The binder, an antibody Fv, covers a surface of strands, adjoining loops and helix on a DUF3203 family protein from Gammaproteobacteria. All structures and binding outcomes here are computed, and none has been tested by experiment.

Target: MARKHFEHYEAISSAVPADDAFEAVIAVKRRDSDENAHVIKVANGRRYDLASEADVAAEAALTKVREVSDDGELIWEENAV

Starting binder: VH: QVQLKESGPGLVAPSQSLSITCTVSGFSLTEYHVHWVRQPPGKGLEWLGMMNAFGYTSYNSALKSRLSISKDNSKSQVFLKMNSLQTDDTAMYYCASDHLGSGYALDYWGQGTSVTVSS VL: DIVMTQSPSSLAMSVGQKVTMNCKSSQSLFVSAKQKNYLAWYQQKPGQSPKLLIYFASNRESGVPDRFIGSGSGTDFTLTISSVEAEDLADYFCQQTLNLQLTFGGGTKVEIK

Folding the sequences together gives this model.
Amino acid sequence: MARKHFEHYEAISSAVPADDAFEAVIAVKRRDSDENAHVIKVANGRRYDLASEADVAAEAALTKVREVSDDGELIWEENAV
Amino acid sequence: QVQLKESGPGLVAPSQSLSITCTVSGFSLTEYHVHWVRQPPGKGLEWLGMMNAFGYTSYNSALKSRLSISKDNSKSQVFLKMNSLQTDDTAMYYCASDHLGSGYALDYWGQGTSVTVSS
Amino acid sequence: DIVMTQSPSSLAMSVGQKVTMNCKSSQSLFVSAKQKNYLAWYQQKPGQSPKLLIYFASNRESGVPDRFIGSGSGTDFTLTISSVEAEDLADYFCQQTLNLQLTFGGGTKVEIK
């Protein structure tokens, strides 16, 4: 589990259970809220047998998030250098 | 400063339910995962389950039908409920946190609460 | 489930001696994307909660003395106490940190004679 801070949100990478497997997610939470985070599937919804594999994939996806919009959507880093 | 503290009933009759509360401080329950682990007297450690930062749960598959984990983020409390207790459920019960991003290594532990199941 | 096997189950050493204990997993704990082995070691002194010593097989947790050395890779891991002290009287547990359900080794009891 890794985390990244944005202006109004904190984003957290994690694995979550999906039947007998795991999915990679990024969860976004407003910085001053005690509500559970809003969960966004990443890695195209791929399923992983090991929880650590999903967690690693989610962490990799989080490094590519540039920003979180005002409505909690992920804004991805452009691959144009 | 991170602290976890378990509070439970001490003594439970067979076939009854166990309820234990883990009160945390130094972090928000929306930020990190909390695990439950038990240890029978003189024996090793057994993972019971996890409440993740987002409200999802994972359980020990052998115990899943008897376990329920919930939380109250605003009170900084995680709850363990276990049904249909038997004498072999006698153990020290711990809550522990998962902060390091090092897989699921458990970096902070509560002091534990002793639960004895006897007729 | 990933089975964790520890050996020996107990040992006794004099202060200043080198202590070596082993942990074996039923499958590899190496994650190539991270270049890390997902293994933790815990110390449990009598009457106390477990304390994290080592994570990622070889990384000492903050505040852990440098006499505690984690090593190994894949399925075979070792915890070494380079010069044991009286305060190291404890049970030592390994744990795979790779997958839910989490599993622990059966422990190694270290006694000081």
């Amino acid at each position: 589990m890794a985390r990244k801070h944005f202006e109004h949100y904190e984003a957290i990478s994690s694995a979550v259970p999906a039947d007998d497997a795991f999915e990679a997610v990024i969860a976004v939470k407003r910085r001053d809220s005690d509500e559970n985070a809003h969960v966004i599937k990443v890695a195209n919804g791929r399923r992983y047998d090991l929880a650590s594999e999903a967690d690693v994939a989610a962490e990799a996806a989080l490094t590519k998030v540039r920003e979180v919009s005002d409505d909690g959507e992920l804004i991805w880093e452009e691959n144009a250098v | 400063q991170v602290q976890l503290k378990e509070s439970g009933p001490g003594l439970v009759a067979p076939s009854q339910s166990l309820s234990i509360t883990c009160t945390v401080s130094g972090f928000s329950l929306t930020e990190y995962h909390v695990h439950w682990v038990r240890q029978p007297p003189g024996k090793g450690l057994e993972w019971l389950g996890m409440m993740n930062a987002f409200g999802y749960t994972s359980y020990n598959s052998a115990l899943k039908s008897r376990l329920s984990i919930s939380k109250d983020n605003s009170k900084s409390q995680v709850f363990l409920k276990m049904n249909s207790l038997q004498t072999d459920d006698t153990a020290m019960y711990y809550c522990a946190s998962d902060h390091l991003g090092s897989g699921y290594a458990l970096d902070y532990w509560g002091q534990g609460t002793s639960v004895t199941v006897s007729s | 489930d990933i089975v964790m096997t520890q050996s020996p189950s107990s040992l006794a050493m004099s202060v200043g001696q080198k202590v070596t204990m082993n942990c074996k997993s039923s499958q590899s704990l190496f994650v190539s994307a991270k270049q890390k082995n997902y293994l933790a070691w815990y110390q449990q002194k009598p009457g106390q909660s477990p304390k994290l010593l080592i994570y990622f097989a070889s990384n000492r947790e903050s505040g852990v003395p440098d006499r505690f050395i984690g090593s190994g890779s894949g399925t075979d891991f070792t915890l070494t106490i380079s010069s044991v002290e009286a305060e190291d009287l404890a049970d030592y547990f390994c744990q795979q940190t790779l997958n839910l359900q989490l599993t622990f080794g059966g422990g190694t009891k270290v006694e000081i004679k």

H: and L: mark the binder's heavy and light chains, each numbered sequentially; unprefixed residues belong to the target. Each variant is compared with the reference, the best design so far.

## Variant 1

Problem: Is the binder improved by arginine in place of H:Ser58 with tyrosine in place of L:Leu100?

Solution: It appears not; predicted binding worsens sharply. H:Ser58, in CDR-H2, only grazes Pro17, while L:Leu100, in CDR-L3, packs against Phe22 and Ala51. The variant cannot be placed reliably on the target. Either larger side chain might crowd the interface.

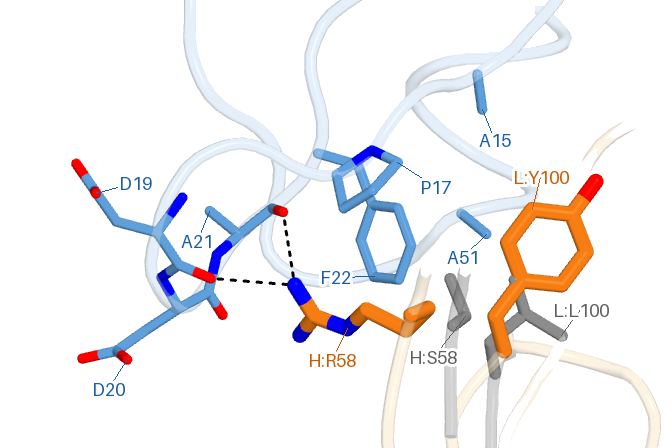
Arginine at H:58 and tyrosine at L:100 near Pro17, Phe22 and Ala51, with old side chains gray, new ones orange and target residues blue. Each close-up shows one of several predicted models, with close polar atoms joined by dashes; some don't hold up in repeat predictions, and the text doesn't count them.

## Variant 2

Problem: Does histidine in place of H:Tyr104 give tighter binding?

Solution: No, binding is predicted to be far weaker. This CDR-H3 tyrosine rests on Ala51, and histidine yields no dependable pose. The smaller, more polar ring may fill the space poorly.

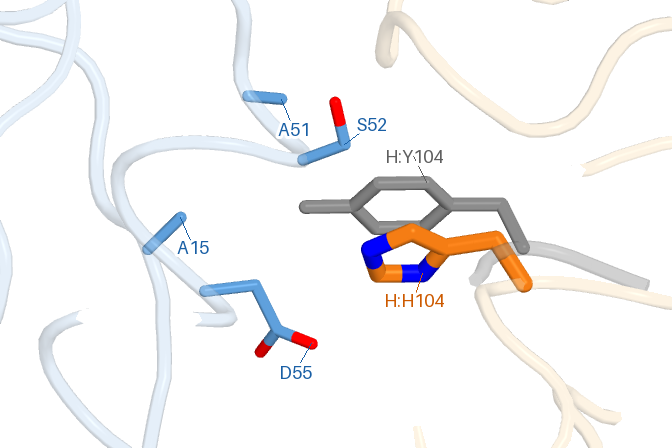
Histidine at H:104, with Ala15, Ala51, Ser52 and Asp55.

## Variant 3

Problem: What happens with glycine in place of H:Asp98 and isoleucine in place of H:Tyr104?

Solution: Predicted binding decreases steeply. H:Asp98 only brushes Met1 and H:Tyr104 meets Ala51; the variant has no trustworthy pose. Glycine could loosen CDR-H3 and isoleucine removes the ring, but their effects cannot be separated.

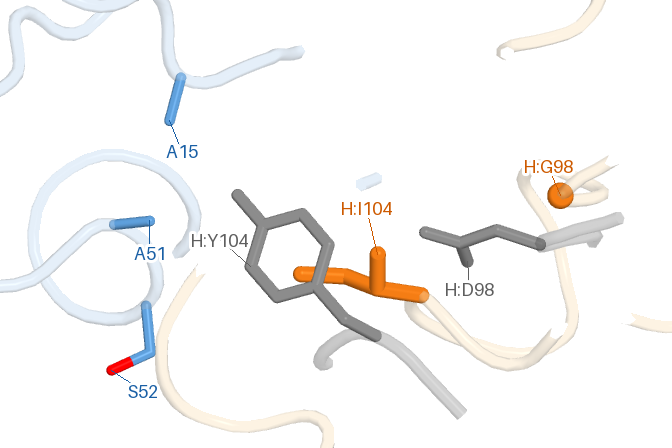
Isoleucine at H:104 and glycine at H:98, with Ala15, Ala51 and Ser52.

## Variant 4

Problem: State how tyrosine in place of L:Lys34 alters the interaction.

Solution: The modelled interaction is diminished. The CDR-L1 lysine packs against Val56 and forms a salt bridge with Glu59. Tyrosine touches both and hydrogen-bonds to Glu59, but a neutral hydroxyl probably cannot replace the charge pairing.

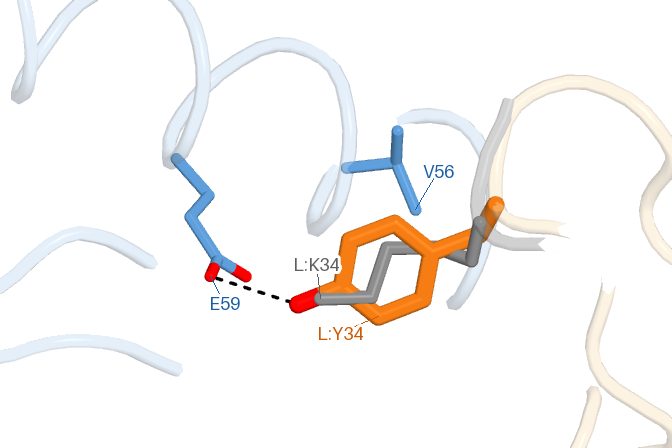
Tyrosine at L:34 beside Val56 and Glu59.

## Variant 5

Problem: Is isoleucine in place of H:Gly101 likely to harm binding?

Solution: No, it is predicted to be about neutral. The CDR-H3 glycine skims Met1, and isoleucine finds no lasting partner. Gains at Asn36 and Val56 may offset lost light-chain contacts with Ser52.

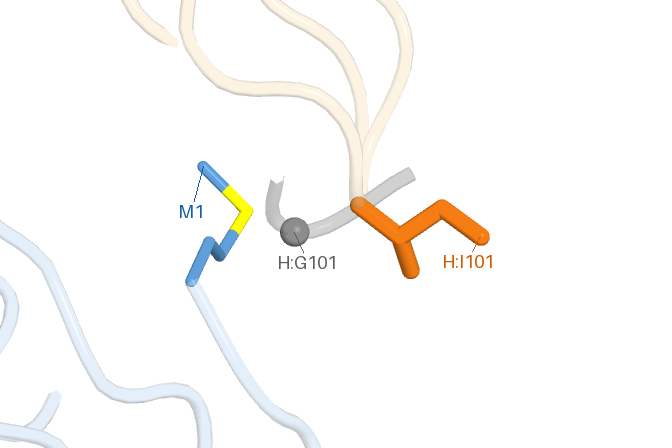
Isoleucine at H:101, with Met1.

## Variant 6

Problem: Is the binder improved by leucine in place of H:Tyr104?

Solution: It appears not; predicted binding worsens greatly. Without the ring on Ala51, no convincing pose emerges, suggesting that hydrophobicity alone is insufficient here.

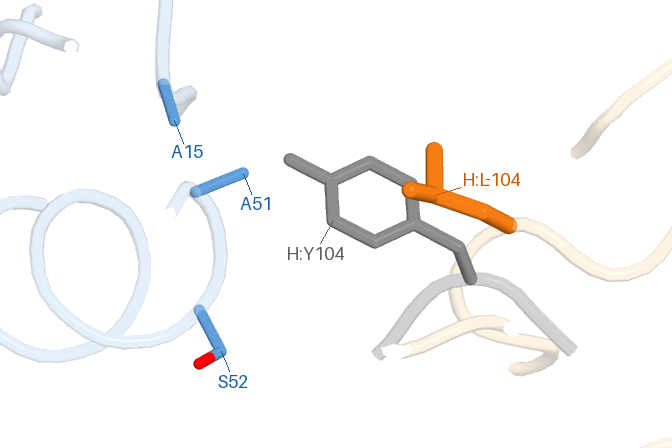
Leucine at H:104, with Ala15, Ala51 and Ser52.

## Variant 7

Problem: Does arginine in place of H:Phe54, with tyrosine in place of L:Asn99, tighten binding?

Solution: No, the expected binding is much weaker. H:Phe54, in CDR-H2, lies across Ile12, Ser14, Ala27 and Val39. L:Asn99, in CDR-L3, touches Leu50 and hydrogen-bonds to the Ala51 backbone. The variant's placement is uncertain. A charge on that largely nonpolar strand patch is plausibly costly, though either swap could be responsible.

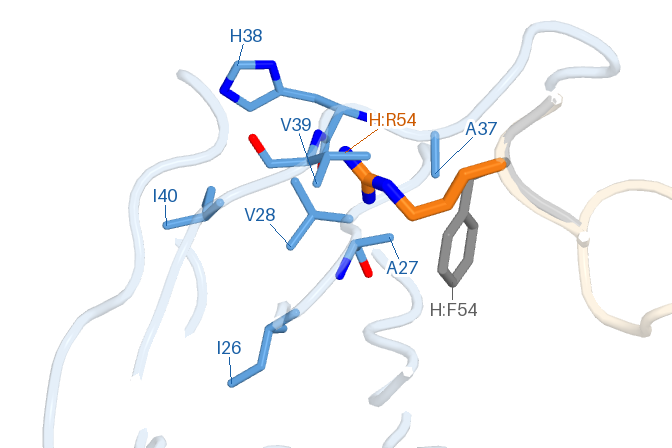
Arginine at H:54 near Ala27, Ala37 and Val39, with the variant laid onto the reference's pose.

## Variant 8

Problem: What happens with aspartate in place of H:Glu31?

Solution: Predicted binding stays roughly put. Both CDR-H1 residues hydrogen-bond to Arg3 through the backbone. Aspartate adds salt bridges with Arg3 and Lys29, yet still sits near the like charge of Glu10. The contacts do not explain why the new bridges bring no benefit.

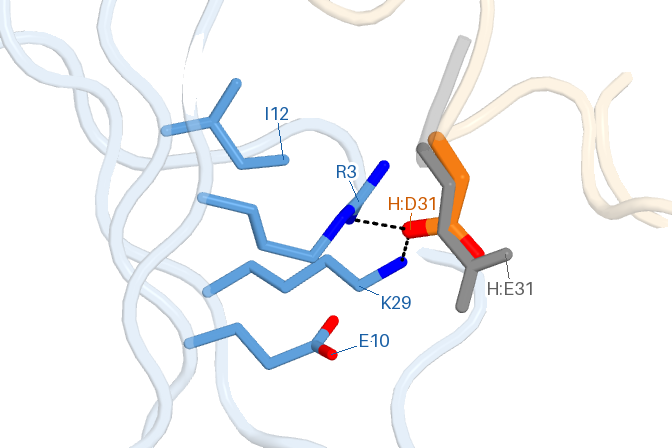
Aspartate at H:31 among Arg3, Glu10 and Lys29.

## Variant 9

Problem: State how isoleucine in place of L:Asn99 alters the interaction.

Solution: The computed interaction is diminished. The hydrogen bond to the Ala51 backbone disappears, contact with Leu50 becomes marginal, and neighbouring L:Leu98 loses its backbone bonds to Ser52. Asparagine's polar amide probably helps seat this loop.

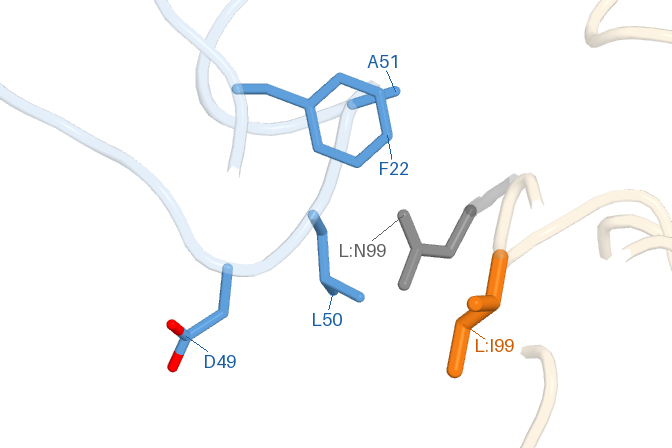
Isoleucine at L:99, with Asp49, Leu50 and Ala51.

## Variant 10

Problem: Is isoleucine in place of L:Leu100 likely to harm binding?

Solution: Yes, the prediction is severe harm. Leucine fits against Phe22 and Ala51, whereas its isomer gives no reliable pose. Isoleucine branches nearer the backbone, so shape seems to matter here.

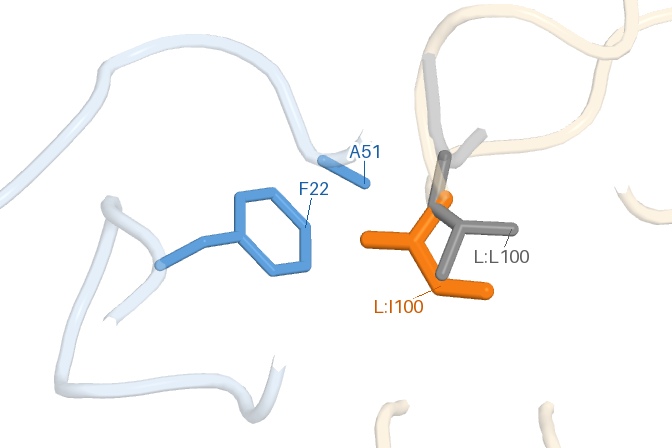
Isoleucine at L:100 near Phe22 and Ala51.

## Variant 11

Problem: Is the binder improved by methionine in place of H:Gly101?

Solution: It appears not; predicted binding hardly changes. Glycine's faint contact with Met1 goes, and methionine, like isoleucine, holds on to nothing. Contacts elsewhere come and go, and this position seems tolerant.

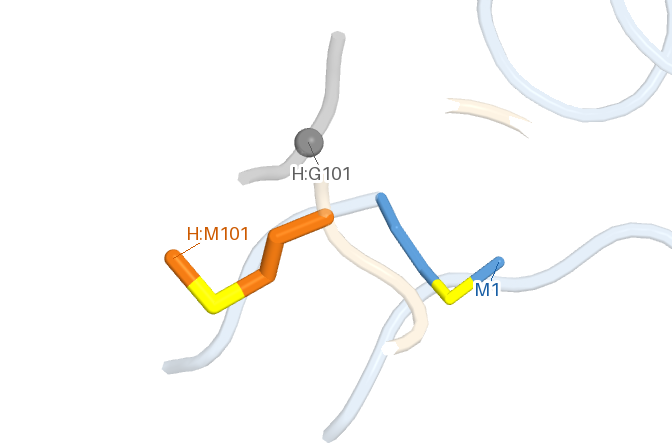
Methionine at H:101, with Met1.

## Variant 12

Problem: Does phenylalanine in place of H:Asn52, with glutamate in place of L:Ser32, tighten binding?

Solution: Yes, binding is predicted to be tighter, and this variant becomes the reference. The CDR-H2 asparagine only grazes Ala15 and Val16, whereas phenylalanine packs against Pro17, a good partner for an aromatic ring. Neither residue at L:32, in CDR-L1, makes steady contact. Elsewhere, H:Lys71 gains a hydrogen bond to Asn36, and H:Tyr104 one to Asp55. The new ring is a plausible cause, but neither swap is tested alone.

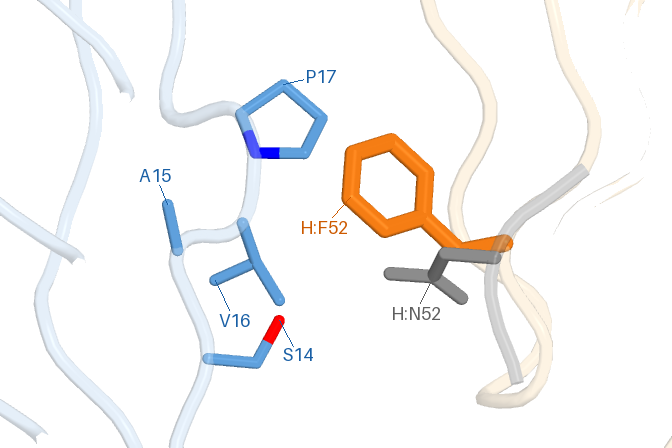
Phenylalanine at H:52, with Ala15, Val16 and Pro17.

## Variant 13

Problem: What happens with leucine in place of H:Tyr56?

Solution: Predicted binding increases, and the swap joins the reference. The CDR-H2 tyrosine touches Val16, Pro17 and Val39; leucine keeps only Val16. H:Tyr104 loses its bond to Asp55, but H:Tyr32 gains a hydrogen bond to Arg3, and H:His33 one to Ser14. With H:Phe52 now against Pro17, a smaller neighbour may let the heavy chain settle better.

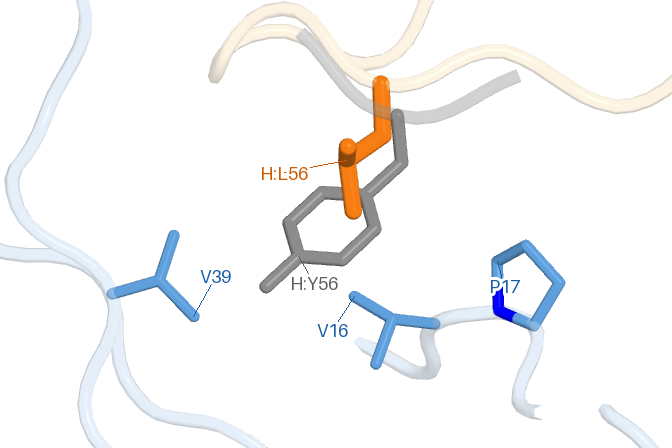
Leucine at H:56, with Val16, Pro17 and Val39.

## Variant 14

Problem: State how serine in place of H:Ala53 alters the interaction.

Solution: The modelled interaction is enhanced, so the reference takes this swap too. Alanine lightly touches Asn36; serine also brushes Ile12, and adjacent H:Phe54 gains Ala37. A subtle CDR-H2 adjustment is possible, but these contacts do not fully explain the gain.

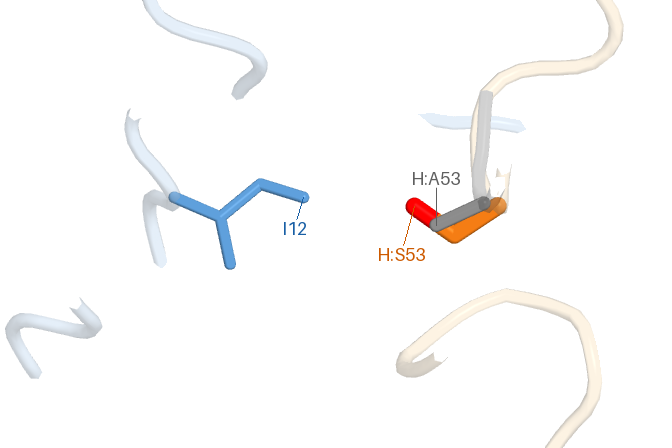
Serine at H:53 near Ile12.

## Variant 15

Problem: In the present reference, is leucine in place of H:Tyr104 likely to harm binding?

Solution: Yes, it is predicted to be harmful. Leucine fails to keep the Ala51 contact, and L:Tyr38 leaves Ser52. The penalty is milder than in variant 6, perhaps because the rest of the interface now holds better.

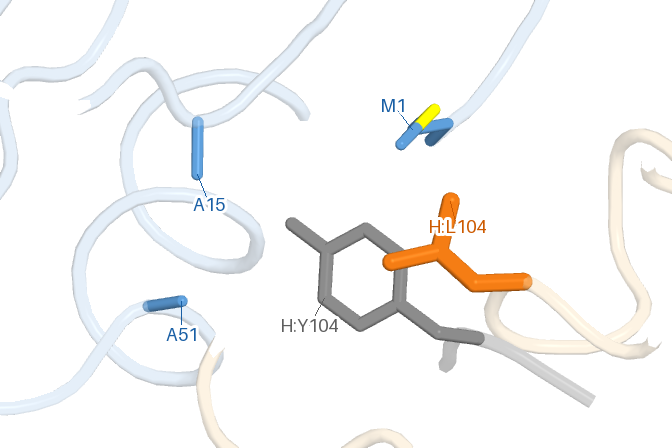
Leucine at H:104, with Met1, Ala15 and Ala51.

## What the predictions favor

The best design is variant 14, carrying H:Phe52, H:Ser53, H:Leu56 and L:Glu32. It has a confidently modelled interface and far better predicted binding than the start.

Final binder: VH: QVQLKESGPGLVAPSQSLSITCTVSGFSLTEYHVHWVRQPPGKGLEWLGMMFSFGLTSYNSALKSRLSISKDNSKSQVFLKMNSLQTDDTAMYYCASDHLGSGYALDYWGQGTSVTVSS VL: DIVMTQSPSSLAMSVGQKVTMNCKSSQSLFVEAKQKNYLAWYQQKPGQSPKLLIYFASNRESGVPDRFIGSGSGTDFTLTISSVEAEDLADYFCQQTLNLQLTFGGGTKVEIK

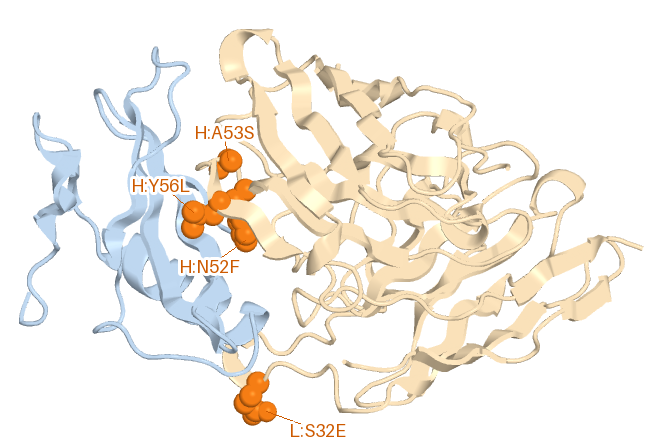
The final complex, with the target pale blue, the binder pale orange and changed side chains as orange spheres.

Along the strands, the predictions favor nonpolar CDR-H2 side chains: phenylalanine at H:54 over Ile12, Ala27 and Val39, phenylalanine at H:52 against Pro17, and leucine at H:56 against Val16, with serine at H:53. The evidence for both phenylalanines comes from paired swaps, as does that for L:Glu32.

Around Ala51, they favor tyrosine at H:104, leucine at L:100 and hydrogen-bonding asparagine at L:99, while Glu59 appears to want the positive charge of L:Lys34. Enlarging H:Gly101 or shortening H:Glu31 offers little. The swaps to avoid are smaller residues at H:104, isoleucine at L:99 or L:100, tyrosine at L:34 and, less certainly, a charge at H:54.